# Reading the interface of a minibinder for a DUF4280 protein

The starting design is an 81-residue minibinder that lays a helix and a strand against its target, a DUF4280 domain-containing protein from Polyangiaceae.

Target sequence: MPCLVVHGARLRCSQGTSQATLTVLPSSEARGDEQPAATVMDHKPLLNVATFGMCQTQANPQVASATAAAQGVLTPMPCVPLVTAPWSPGASFVKVGQHAALTADSTCTCQWTGTVEVVDPGSVIEVE

Starting design: SKEERERAEKFMTRVVRLVMAMLKGGSKSALRRAIRKIERAIASAKSLKEKVDVELRGGIYIELTPAQLARLKKALKELAQ

Predicted starting complex, target first:
């Protein structure tokens, strides 16, 4: 069963070079293991989701442009984690505030097709 | 069907486990408070098919139908004895 995701959870992107940390904003009062609990709405770039180091896909226009300038040699560029849609799926019967709770099985997708997933949810509270 | 009943029983078992984890050890007073919240939610429900929210602890809710809440209440009452 997947665990509840909390502030400080560790994330990865399928096209990134390093992990990032999930930030849950202070206005969330719900706690999982004494950290603020995350929701499916905690996907905002550079607010909730930090960068994944360098982006390695030419679906990213900066990577495509840099690669073209390098005569076709793949040239990674700094990650900008443009996630425009919420995480999915959320917990089926657990909400944090008005939104489904985020679980370790939830994913979201960067504009440039990278899949963002939870590596360490930061809690041991099992949910669905 | 038998398969639907088994899924519902497994689901309710997971719900009870989660609620007990949220109530941090399930003291009788915490269980009774949760039961009262569940009773209020059932009483305020607009239909038997519409899910309603019940707050278990600050900001964390379960979202269940009145029928599921009634089954949860029964289970919690047995644990509170």
């Amino acid at each position: 069963m997947p665990c509840l995701v909390v502030h400080g959870a560790r994330l990865r992107c399928s096209q990134g070079t390093s992990q990032a940390t999930l930030t849950v904003l202070p206005s969330s009062e719900a706690r999982g293991d004494e950290q603020p609990a995350a929701t499916v709405m905690d996907h905002k770039p550079l607010l909730n989701v930090a960068t994944f180091g360098m982006c390695q896909t030419q679906a990213n226009p900066q990577v495509a442009s840099a690669t073209a300038a390098a005569q076709g040699v793949l040239t990674p560029m700094p990650c900008v984690p443009l996630v425009t849609a919420p995480w999915s799926p959320g917990a089926s019967f657990v909400k944090v505030g008005q939104h489904a709770a985020l679980t370790a099985d939830s994913t979201c997708t960067c504009q440039w097709t990278g899949t963002v997933e939870v590596v360490d949810p930061g809690s041991v509270i099992e949910v669905e | 069907s038998k398969e639907e009943r088994e899924r519902a029983e497994k689901f309710m078992t997971r719900v009870v486990r989660l609620v007990m984890a949220m109530l941090k050890g399930g003291s009788k007073s915490a269980l009774r408070r949760a039961i009262r919240k569940i009773e209020r939610a059932i009483a305020s429900a607009k239909s038997l098919k519409e899910k309603v929210d019940v707050e278990l602890r600050g900001g964390i809710y379960i979202e269940l139908t009145p029928a599921q809440l009634a089954r949860l209440k029964k289970a919690l009452k047995e644990l509170a004895q």

The binder's second strand and the loop before it form backbone hydrogen bonds with target Phe93, Lys95 and Gly97. Its first helix covers target Phe93 and reaches Met1, Ile125 and Glu128, while its first strand meets target Lys95 and Arg31.

All structures and effects on binding described here are computed predictions, with no laboratory measurement behind them. Each variant is made from the current lead, the best design so far, and compared with it.

## E63I

Problem: Binder Glu63, in the second strand, pairs with the backbone of target Phe93 and forms a salt bridge with Lys95. What does isoleucine do here?

Solution: The variant comes out about level in the prediction and is not kept. Ile63 retains the backbone bond and rests against target Phe93, Val94 and Lys95. Either nonpolar contact offsets the lost salt bridge, or that bridge contributes little.

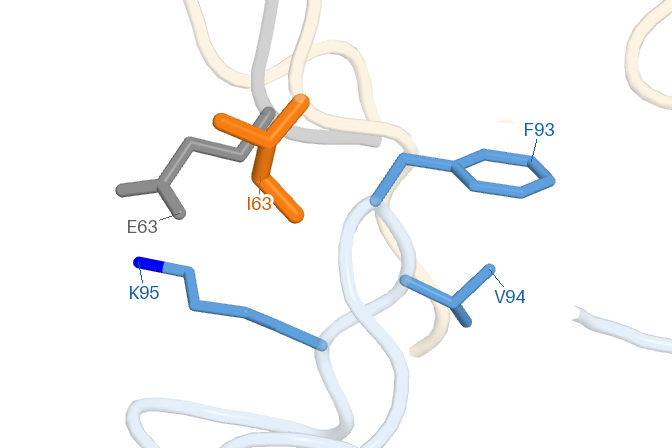
E63I beside target Phe93, Val94 and Lys95, with the old side chain gray, the new one orange and target residues blue. Each close-up shows one of several predicted models, with close polar atoms joined by dashes; the text follows the consensus of the predictions, so the two can differ.

## G59T

Problem: Binder Gly59, in the loop between the strands, makes a backbone hydrogen bond with target Gly97. How does threonine fare?

Solution: It comes out far behind in the prediction, and the binder cannot be placed reliably. No contacts are available to explain this, but the turn may need a backbone shape that glycine adopts more easily than branched threonine.

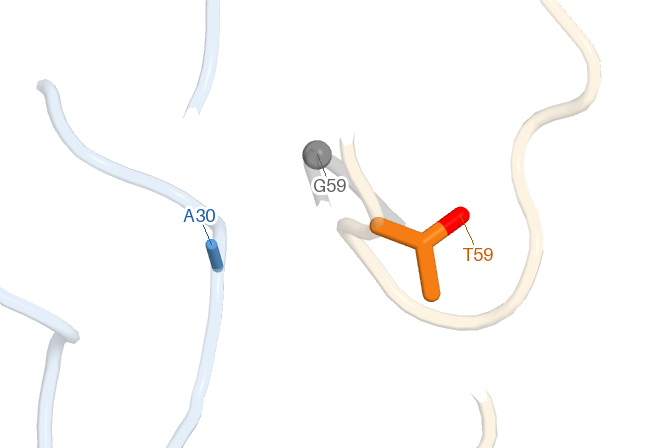
G59T, laid onto the earlier design's pose, near target Ala30.

## F11M + R57I

Problem: Binder Phe11, in the first helix, leans on target Phe93, and binder Arg57, in the first strand, hydrogen-bonds to the backbone of target Arg31. What follows from swapping both?

Solution: The prediction puts this pair far behind. Met11 still meets target Phe93, but Ile57 makes no lasting contact, and binder Leu18 and Ile62 lose touch with Phe93. A looser fit around that ring may be the cost, though neither swap can be singled out.

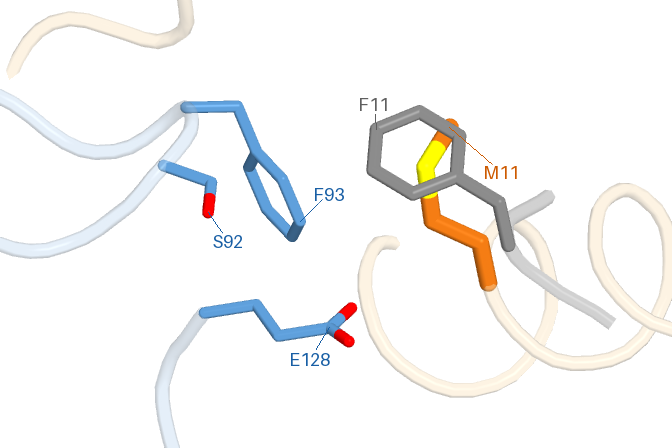
F11M with target Ser92, Phe93 and Glu128.

## R14Y

Problem: Binder Arg14, in the first helix, touches target Met1 and forms a salt bridge with Glu128. How does tyrosine compare?

Solution: Tyrosine comes out behind in the prediction. It contacts target Met1, Phe93, Val127 and Glu128 and hydrogen-bonds to the Glu128 backbone, but the salt bridge is gone. Positive charge may suit this acidic end of the target better than broader contact does.

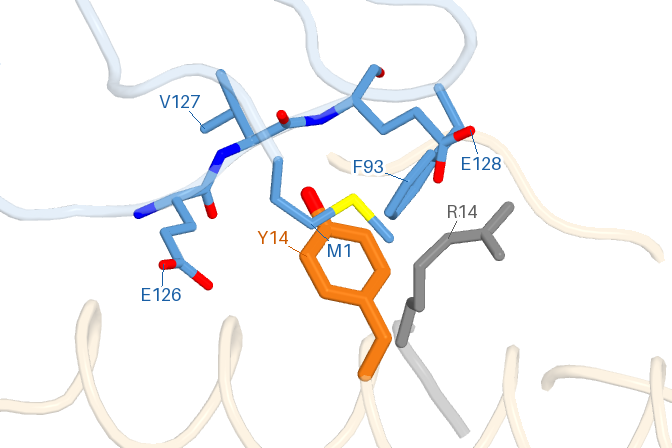
R14Y among target Met1, Phe93, Val127 and Glu128.

## F11Y

Problem: The ring of binder Phe11 sits against target Phe93. What does adding a hydroxyl do?

Solution: The variant falls behind in the prediction. Tyr11 keeps the ring contact, while binder Leu18 gains target Met1, Val94 and Val127, and binder Met22 loses target Ile125. The polar hydroxyl may be nudging the helix into a less favorable position.

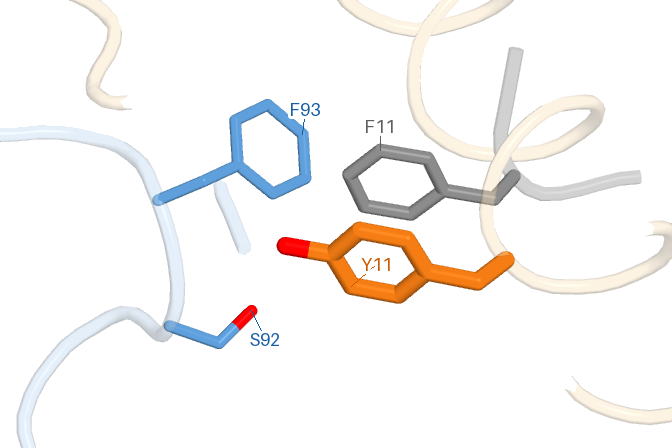
F11Y next to target Ser92 and Phe93.

## I60T

Problem: Binder Ile60, in the second strand, rests on target Ala30. What happens with the smaller, more polar threonine?

Solution: This swap lands far behind in the prediction, with no dependable arrangement of the complex. Threonine keeps the branched shape, so lost nonpolar bulk is a plausible cause, though there are no contacts to confirm it.

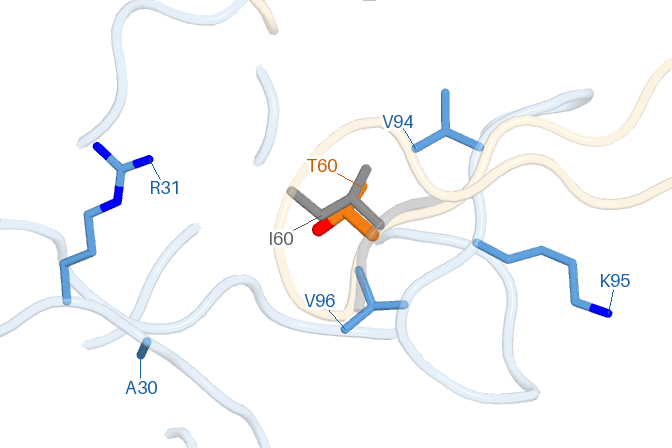
I60T with target Ala30, Arg31, Val94 and Val96.

## D53Y + E63R

Problem: Binder Asp53, in the first strand, and Glu63, in the second, each form a salt bridge with target Lys95. How do tyrosine and arginine fare in their places?

Solution: They come out far behind in the prediction, and the binder's placement becomes uncertain. Removing both acids while adding a positive charge near target Lys95 probably turns attraction into repulsion. The share of each swap is unknown.

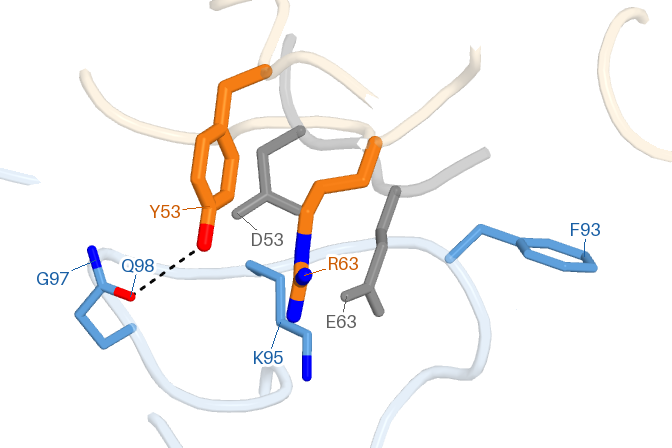
D53Y + E63R near target Phe93, Lys95, Gly97 and Gln98.

## G58K + Y61V

Problem: Binder Gly58, in the loop, only grazes target Glu29, Ala30 and Arg31. Binder Tyr61, in the second strand, pairs with the backbone of target Lys95 and lies over Gly97. What do these swaps bring?

Solution: Together they come out behind in the prediction. Lys58 reaches target Glu29, and Val61 keeps the backbone bond but leans on target Lys95 instead of Gly97. Binder Arg14 also loses its salt bridge. Either the missing ring or the altered loop could be responsible.

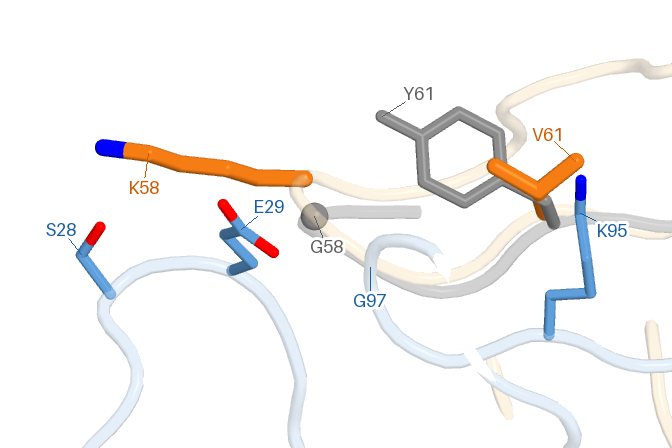
G58K + Y61V with target Ser28, Glu29, Lys95 and Gly97.

## I60E

Problem: Binder Ile60 presents a hydrocarbon side chain to target Ala30. What if it carries an acid instead?

Solution: Glutamate ends up far behind in the prediction, with no trustworthy placement on the target. Taken with I60T, this suggests that the site needs a nonpolar side chain, since polar groups are costly to shield from water.

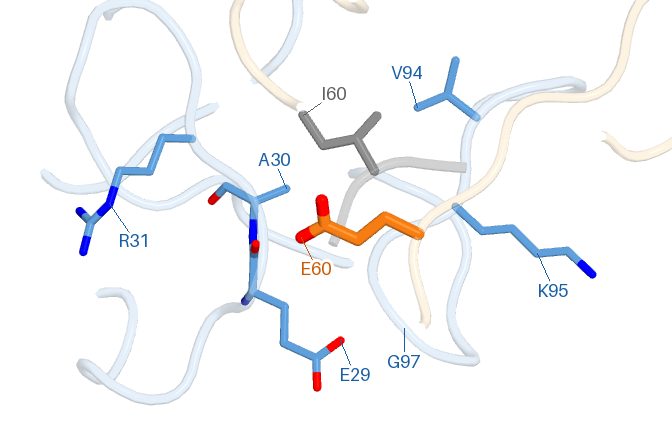
I60E among target Glu29, Ala30, Arg31 and Val94.

## D53W + R57Q

Problem: Binder Asp53 pairs its charge with target Lys95, and binder Arg57 bonds to the backbone of target Arg31. What happens when both become neutral?

Solution: In the prediction, the variant comes out behind. Trp53 touches target Lys95 without a salt bridge, Gln57 only brushes target Arg31, and binder Arg14 trades its salt bridge for a bond to the backbone of target Glu128. Lost polar interactions are a likely cause, but the swaps cannot be separated.

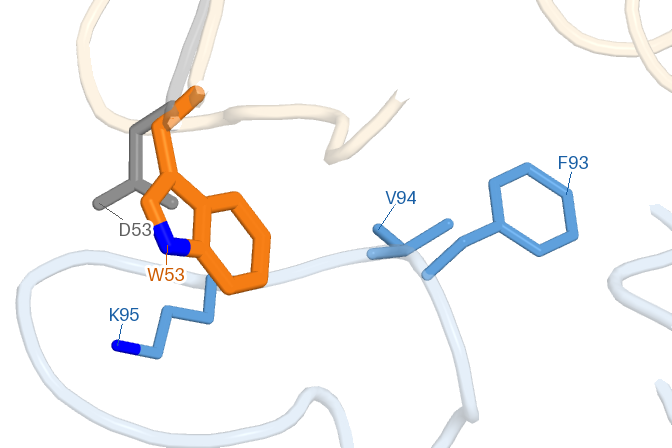
D53W beside target Phe93, Val94 and Lys95.

## M22L + G58P

Problem: Binder Met22, in the first helix, contacts target Ile125, while binder Gly58 skims target Glu29, Ala30 and Arg31. How do leucine and proline compare?

Solution: The pair comes out ahead in the prediction and replaces the starting design as the current lead. Pro58 makes a backbone hydrogen bond with target Ala30, whereas Leu22 hardly reaches target Ile125. Proline may stiffen the loop in a useful shape, although neither swap is tested alone.

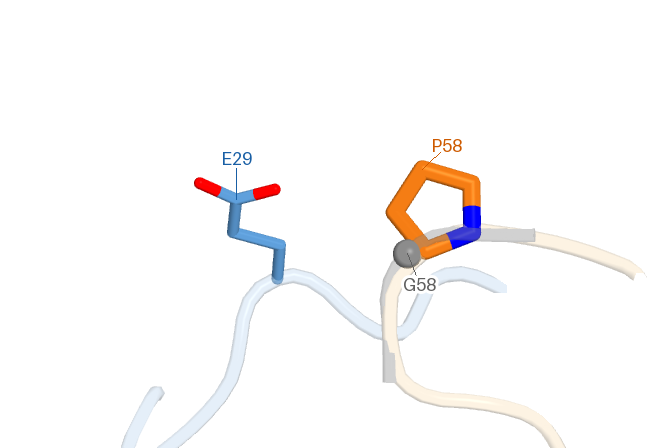
G58P next to target Glu29.

## E63A

Problem: Binder Glu63 still bonds to the backbone of target Phe93 and pairs its charge with Lys95. What does trimming it to alanine do?

Solution: The prediction has it roughly level, so the current lead stands. Ala63 keeps only the backbone bond, and binder Leu64 now touches target Phe93. As with E63I, this salt bridge appears dispensable, at least while binder Asp53 remains.

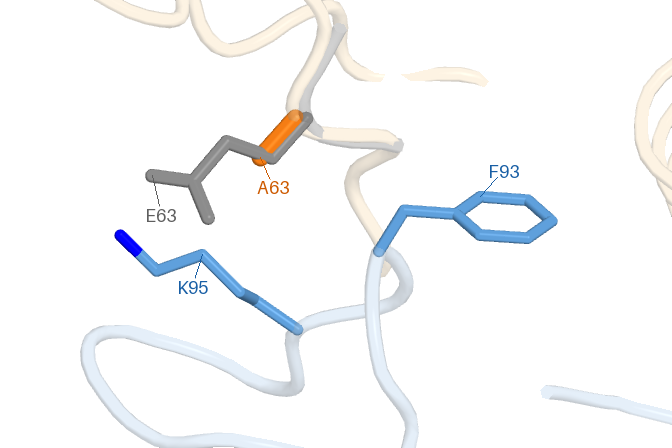
E63A with target Phe93 and Lys95.

## R17E + R57W

Problem: Binder Arg17, in the first helix, lightly brushes target Glu126, and binder Arg57 bonds to the backbone of target Arg31. What comes of replacing both arginines?

Solution: This variant drops far behind in the prediction. Neither new side chain holds a contact with the target. Glu17 may be repelled by target Glu126, and bulky Trp57 may fit poorly, but their separate effects are unknown.

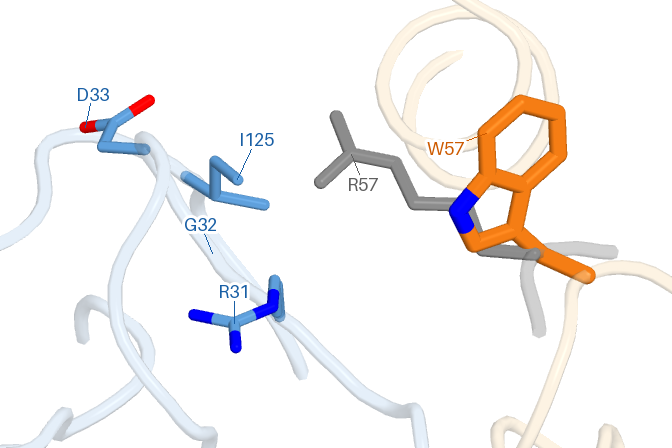
R57W near target Arg31, Gly32, Asp33 and Ile125.

## R14K

Problem: In the current lead, binder Arg14 lies against target Glu128. How does lysine fare?

Solution: It comes out about even in the prediction, and arginine stays. Lys14 keeps the contact, and a salt bridge appears between binder Lys24 and target Glu34. Set beside R14Y, this fits a preference for a long, positive side chain at binder position 14.

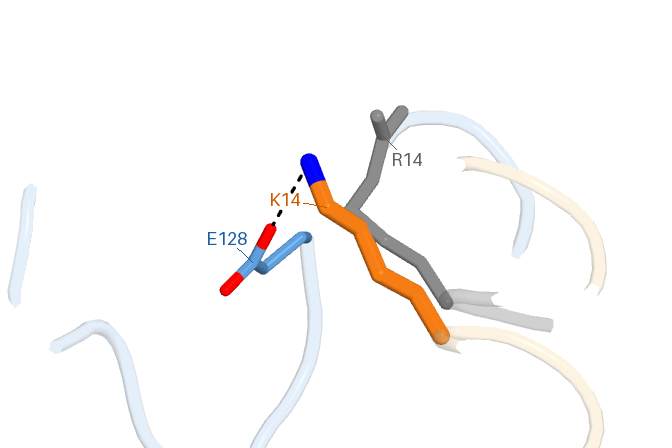
R14K beside target Glu128.

## L18F

Problem: In the current lead, binder Leu18 points from the first helix toward target Phe93, Val94 and Val127, touching each. What does phenylalanine do here?

Solution: Phenylalanine comes out ahead in the prediction and joins M22L + G58P in the current lead. It keeps those contacts and adds target Leu4 and Ile125, probably filling the hydrophobic patch more completely. The gain comes even though binder Arg57 loses its hydrogen bond to target Arg31.

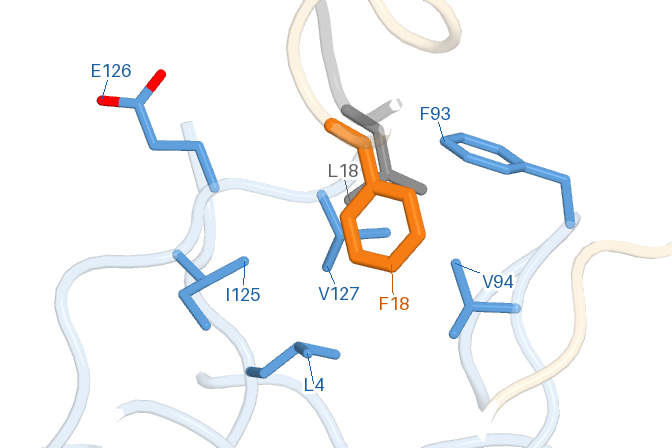
L18F among target Leu4, Phe93, Val94, Ile125 and Val127.

## F18Y + P58H

Problem: Binder Phe18 nestles among target Leu4, Phe93, Val94, Ile125 and Val127, and binder Pro58 now rests on target Glu29. What follows from tyrosine and histidine?

Solution: The prediction places the pair far behind. Tyr18 gains target Met1 but loses Ile125 and Val127, while His58 contacts target Arg31 instead of Glu29. A hydroxyl in a nonpolar patch, a more flexible loop, or both could explain the result.

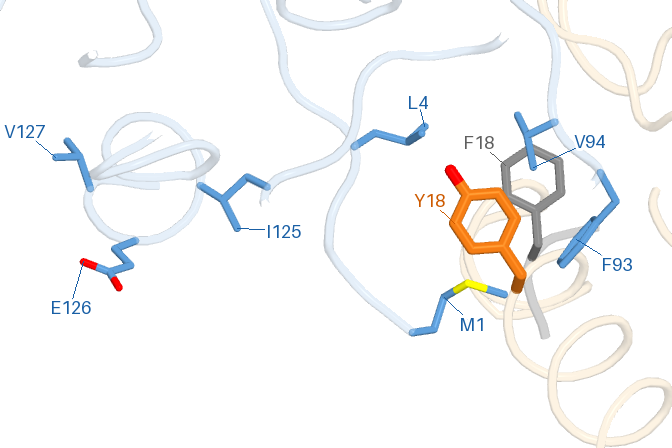
F18Y with target Met1, Leu4, Phe93, Val94, Ile125 and Val127.

## E50N

Problem: Binder Glu50 sits in a loop with no persistent contact to the target. What does asparagine change?

Solution: The variant comes out about level in the prediction and is not carried forward. Asn50 also stays clear of the target, which probably explains why the lost charge matters so little.

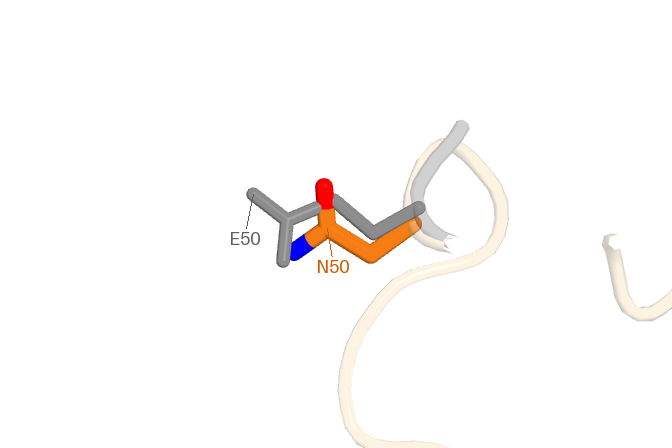
E50N, with no target residue close enough to be drawn.

## The final design: L18F + M22L + G58P

The best design overall carries these swaps and comes out far ahead of the start in the prediction, with a confidently modelled interface.

Final design: SKEERERAEKFMTRVVRFVMALLKGGSKSALRRAIRKIERAIASAKSLKEKVDVELRPGIYIELTPAQLARLKKALKELAQ

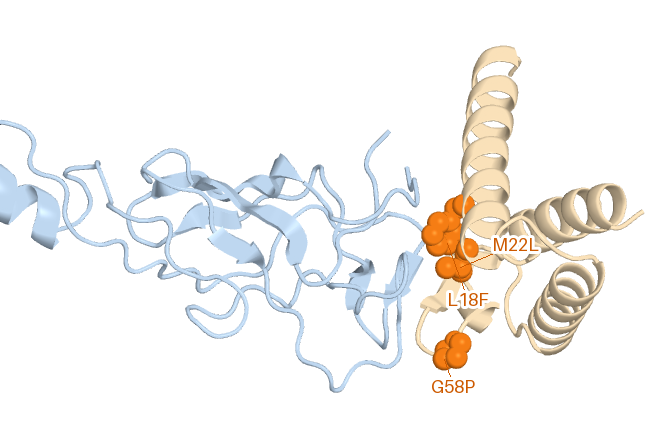
The whole final complex, with the target pale blue, the binder pale orange and the side chains that differ from the start as orange spheres.

## What this target wants from a binder

The predictions favor a nonpolar helix face over target Phe93, supplied by binder Phe11, Val15 and Phe18. Phenylalanine at 18, which extends to target Leu4 and Ile125, is the only gain traced to a single swap. Nearby, binder position 14 does well with arginine or lysine facing target Glu128.

They also favor backbone pairing from binder Gly59, Tyr61 and Glu63 to target Gly97, Lys95 and Phe93. This appears to depend on glycine at binder position 59 and a nonpolar side chain at 60. Proline at 58 is favored together with leucine at 22. Binder position 63 tolerates isoleucine or alanine while Asp53 remains to offer target Lys95 an acid.

The predictions argue against threonine at binder position 59, polar side chains at 60, and tyrosine at 11 or 14. Less certainly, because the evidence comes from paired swaps, they also disfavor tyrosine at 18, replacing binder Arg57, and leaving target Lys95 without an acidic partner.